User: The target is the twitching motility protein PilT from Spirochaetota: MNILLDTHIALWSLVDDSRLDKKARTMIEREDNRIFWSVASMWEVAIKHSLKPDRIPLSGAEFLHYCEQAGYECLPIRERHVMALESLPLIHADPFDRILVSQALAEAMVLLTHDTILSGYGEPVVVV

The starting minibinder is: SGLKDPADKFLAEKILKEMKKAIENDDDELFDKLDKEIEELIKKNGGKDGKKEKKVWRRLEVIYKIKKHLRKRKRKKRKKRQ

Where do they meet?

Model: Along the binder's third helix. Its V62 and I66 cover a hydrophobic patch formed by target L14, V15, P57, L58 and Y66. On one side, binder K55 and R59 pair with target D54 and E62. On the other, binder H69, L70 and R73 reach target S13, D16, Q69 and A70. Every structure and binding outcome here is computed, not measured.

User: Does R59H strengthen binding?

Model: Yes, it is predicted to. Arginine forms a salt bridge with target E62 and a hydrogen bond to the P57 backbone. Histidine instead rests against E62 and hydrogen-bonds to it, while binder I63 gains contact with target Y66. The shorter side chain may let this helix settle more snugly. This design becomes the parent, the base for further edits.

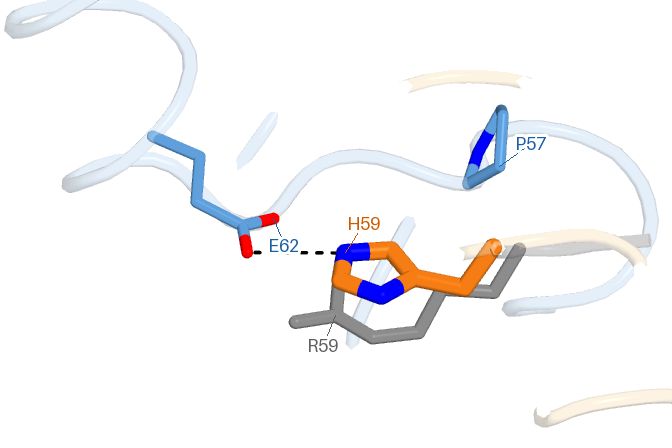
R59H beside target P57 and E62, with the old side chain gray, the new one orange and target residues blue. The close-ups each come from a single predicted structure, whose polar contacts are dashed; the description keeps to bonds found in a majority of the models.

User: Tell me whether K55L/V62K/I66V binds better or worse than the parent.

Model: Far worse, by prediction, and it cannot be placed reliably on the target. In the parent, K55 only grazes target D54, but V62 and I66 cover the hydrophobic patch. Adding a charge there while shrinking its neighbor is a plausible cause, though no edit is isolated.

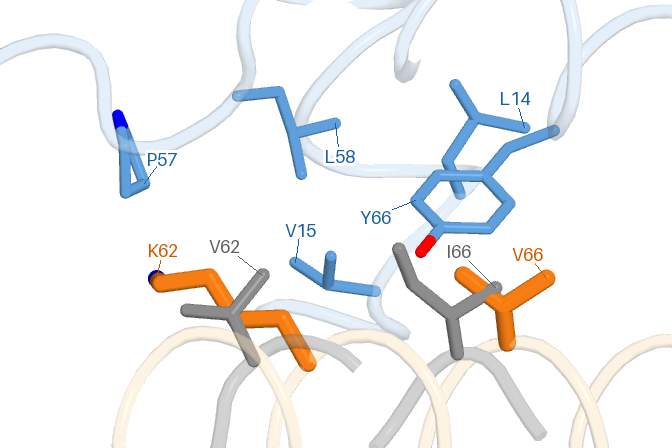
I66V and V62K with target L14, V15, P57, L58 and Y66.

User: Would swapping the parent for V62T improve our hit?

Model: No, it models as a lateral change. Threonine has much the same shape as valine and still sits on target P57 and L58, which may explain why its hydroxyl is tolerated. V62 stays.

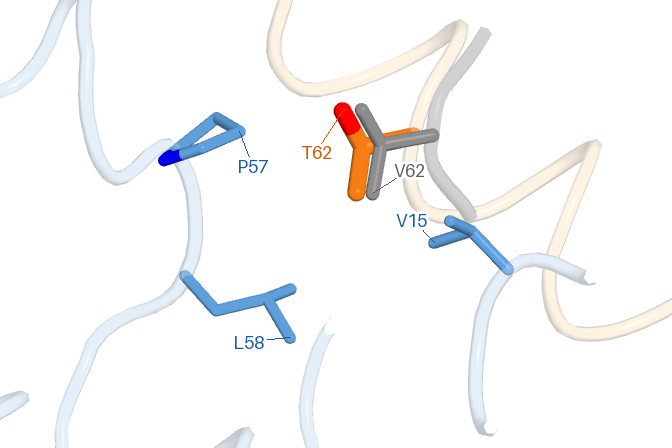
V62T with target V15, P57 and L58.

User: Which better describes K67Y: stronger than the parent, or weaker?

Model: Neither; predicted binding is equivalent. Lysine brushes target Y66 and tyrosine lies more fully against it, but the extra contact brings no clear benefit. The parent is unchanged.

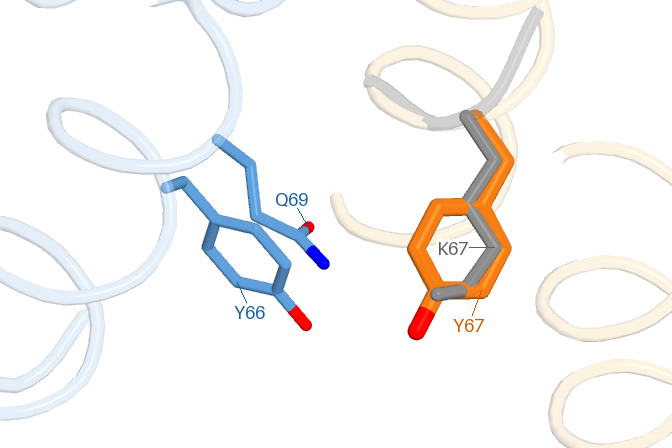
K67Y with target Y66 and Q69.

User: I wonder whether K20Y/I63L/K65R makes this a weaker binder.

Model: Yes, it is predicted to be weaker. Y20, on the first helix, makes fuller contact with target Q69, and L63 keeps contact with Y66. R65 trades packing against target V15 for hydrogen bonds to the V15 and D16 backbone. Binder K67 and R73 gain hydrogen bonds to target Y66 and Y72, but I66 loses target L14. That hydrophobic loss may outweigh the polar gains. All three edits are dropped.

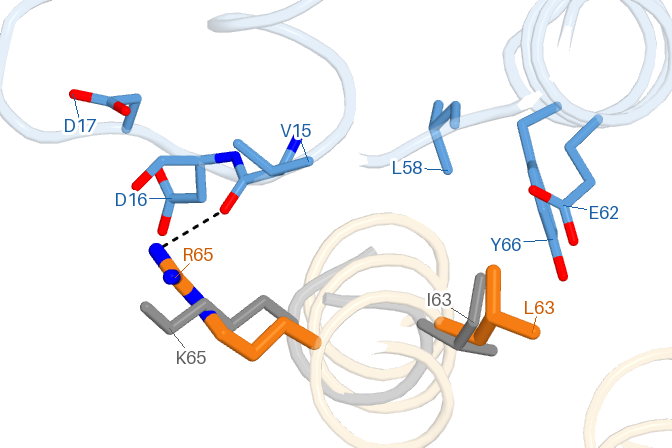
I63L and K65R with target V15, D16, D17, L58, E62 and Y66.

User: Does K55I strengthen binding?

Model: Yes, in the model. The parent's lysine hardly reaches target D54, whereas isoleucine nestles against both P53 and D54. A compact nonpolar group probably suits the proline ring better than a flexible, charged one. K55I joins the parent.

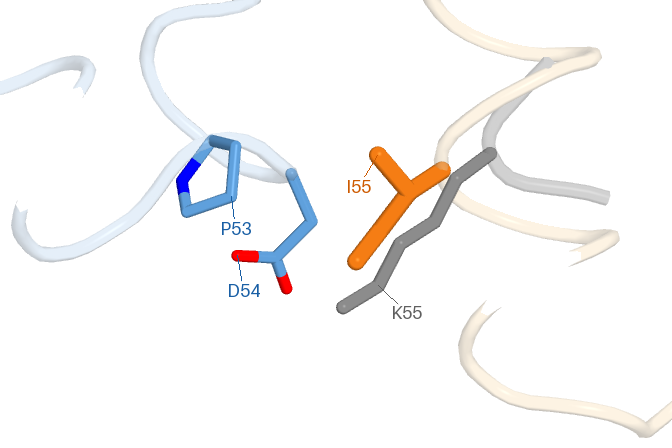
K55I with target P53 and D54.

User: Tell me whether K4E/G50D/H69N leaves binding better or worse.

Model: Better, as computed, and all three carry forward. Binder loop positions 4 and 50 make no lasting target contact before or after. N69 keeps histidine's contact with target D16 and its hydrogen bond to the S13 backbone, and adds one to the L14 backbone. Binder R73 shifts its hydrogen bonding from the target's A70 backbone to the S13 backbone and Y72. An amide suits exposed backbone, making N69 a likely contributor, but its effect is not isolated.

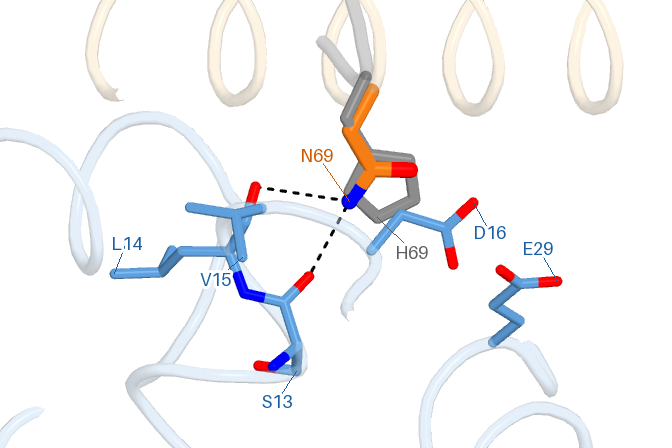
H69N with target S13, L14, V15, D16 and E29.

User: Would moving to R58W/K67I/L70K improve our hit?

Model: No, it is a predicted setback. R58 skims target D54 and P57, while tryptophan spreads across D54 through P57. I67 loses a faint contact with target Y66, which gains a hydrogen bond from binder K20. K70 replaces leucine's packing against target Q69 and A70 with a hydrogen bond to Q69. Losing that nonpolar cover may cost more than tryptophan adds. The parent stands.

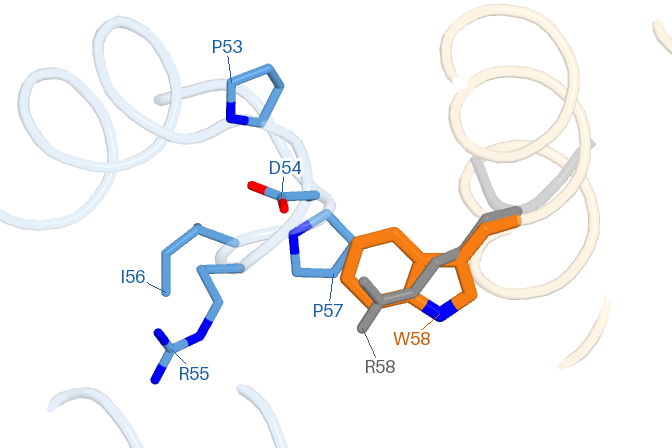
R58W with target P53, D54, R55, I56 and P57.

User: Is E40K better described as stronger or weaker?

Model: Neither; it is expected to bind equivalently and is not kept. Position 40 lies on the binder's second helix, where neither side chain steadily engages the target.

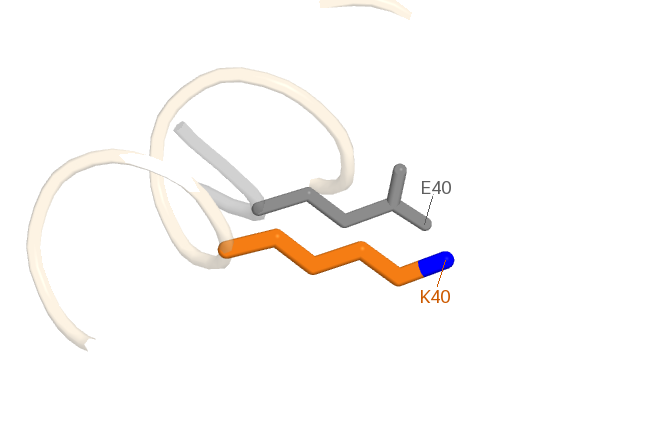
E40K, with no target residue near enough to draw.

User: Might H59E/K76R make this a weaker binder?

Model: Yes, the prediction is weaker, so both are discarded. R76 preserves lysine's salt bridge with target E29. E59 touches target P57 but loses histidine's hydrogen bond and packing with E62. Repulsion between the two glutamates is a reasonable suspect, although the edits come together.

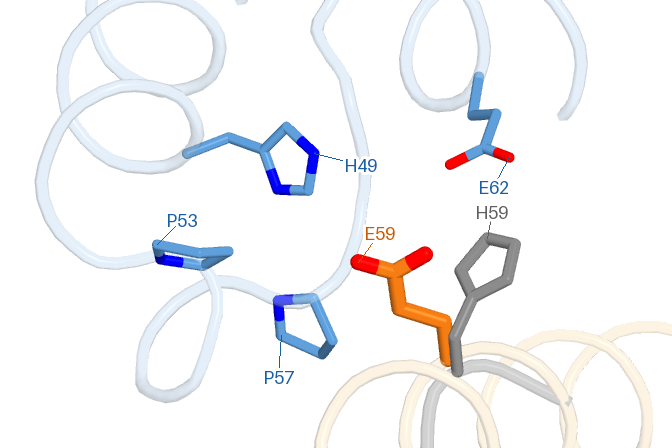
H59E with target H49, P53, P57 and E62.

User: Does K20R strengthen binding?

Model: No, modeled binding stays about the same. Lysine grazes target H65, and arginine grazes H65 and Q69. Both seem too peripheral to matter, and K20 remains.

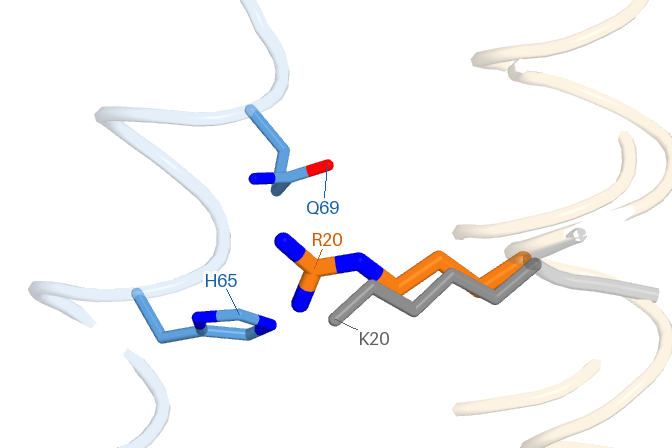
K20R with target H65 and Q69.

User: Tell me whether N69L binds better or worse than the parent.

Model: Far worse in the prediction. Leucine lies against target L14 and D16, but its side chain cannot make asparagine's hydrogen bonds to the S13 and L14 backbone. Binder R73 also loses its bond to target S13. Since the two side chains are similar in size, this single edit suggests that the polar network is what matters. N69 stays.

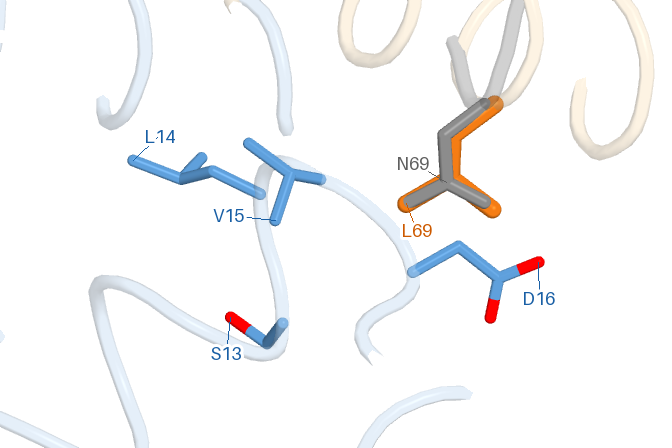
N69L with target S13, L14, V15 and D16.

User: Would swapping the parent for N69W/K72N/R73G be an improvement?

Model: No, it is a large predicted setback, with no trustworthy bound arrangement to inspect. The edits remove N69's backbone-binding amide, K72's charge opposite target D16, and the R73 side chain that links to target S13, E29 and Y72. Dismantling this polar cluster probably explains the result, though the blame cannot be divided. The parent is retained.

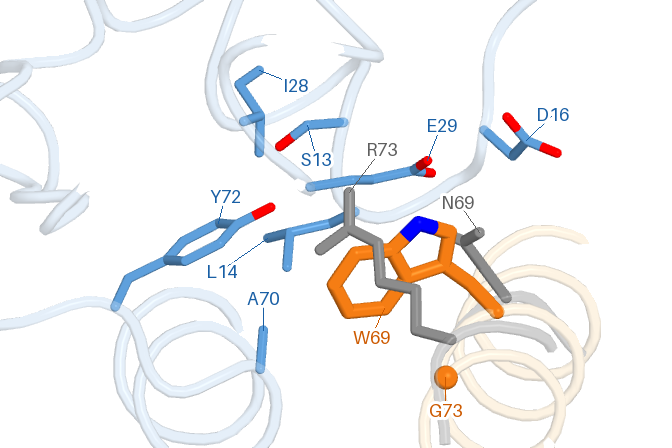
N69W and R73G with target S13, L14, D16, I28, E29, A70 and Y72.

User: Which describes I55L/K65Q/K77F: a stronger binder or a weaker one?

Model: A weaker one, as modeled, so it is set aside. L55 contacts target P53 and D54, where I55 in this parent only brushes D54. F77 leans on target E31, which lysine scarcely reaches. Q65, however, trades lysine's packing against target V15 for glancing contacts with L14 and V15. Lysine's long nonpolar stem may be useful there, but the contacts do not settle the cause.

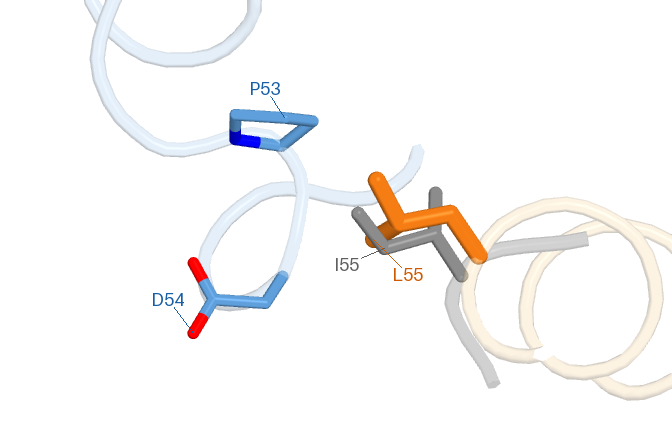
I55L with target P53 and D54.

User: I wonder whether H59R weakens the binder.

Model: Not weaker, just equivalent by prediction. Restoring arginine replaces histidine's hydrogen bond and packing at target E62 with a salt bridge, and binder I66 loses contact with target L58. Histidine's earlier advantage thus seems to depend on the surrounding sequence, for reasons the contacts leave unclear. H59 stays.

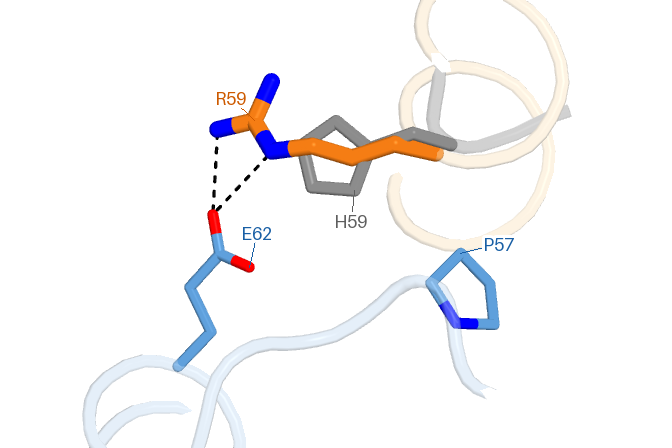
H59R with target P57 and E62.

User: Does K67Y/K72R strengthen binding?

Model: Yes, predicted binding is stronger, and both edits are kept. Y67 only skims target Y66 and Q69, much as lysine skims Y66. R72 keeps the salt bridge with target D16 and adds one with E29, while binder R73 gains packing against E29. Arginine's broad charged head can span neighboring acids. K67Y alone is neutral on an earlier parent, which points toward K72R, though a joint effect remains possible.

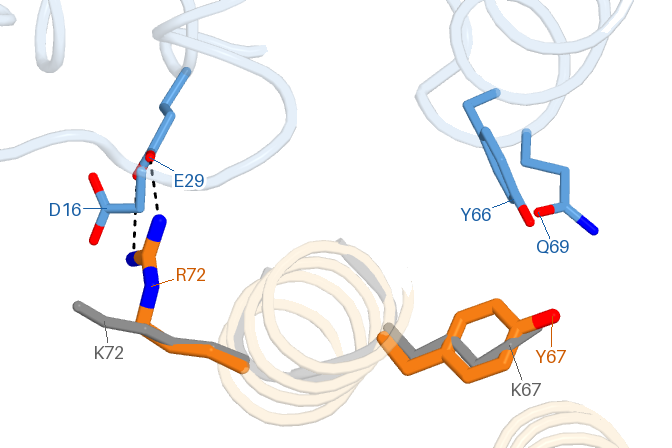
K72R and K67Y with target D16, E29, Y66 and Q69.

User: Which design is best overall?

Model: The one carrying K4E/G50D/K55I/R59H/K67Y/H69N/K72R. It is predicted to bind far better than the start, with a confidently modeled interface. Its sequence is: SGLEDPADKFLAEKILKEMKKAIENDDDELFDKLDKEIEELIKKNGGKDDKKEKIVWRHLEVIYKIYKNLRRRKRKKRKKRQ

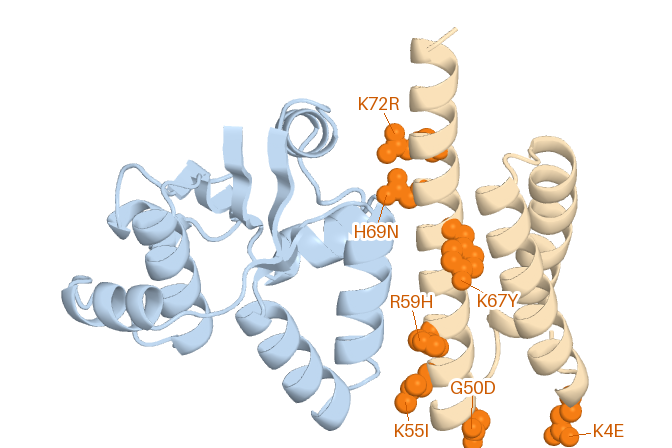
The final complex, with the target pale blue, the binder pale orange and side chains that differ from the start as orange spheres.

User: What does this target want from a binder?

Model: The predictions favor a helix with a nonpolar center: I66 on target L14, V15, L58 and Y66, valine or the similarly shaped threonine at 62 on target P57 and L58, and K65 and L70 covering target V15 and A70 alongside.

At one end, they favor isoleucine at binder 55 against target P53, and histidine or arginine at 59 as a partner for target E62. At the other, they favor asparagine at binder 69 to bond with the target's S13 and L14 backbone, followed by positive R72, R73 and K76 facing the acidic patch of target D16 and E29.

The clearest thing to avoid is replacing binder N69 with a hydrophobic residue. Combined edits also caution, less directly, against an acid at 59, a charge at 62 or 70, a smaller residue at 66, replacing K65, or stripping the charges from 72 and 73. Edits at binder 20 and 40 offer little, and added contacts at the rim do not appear to repay lost packing near the center.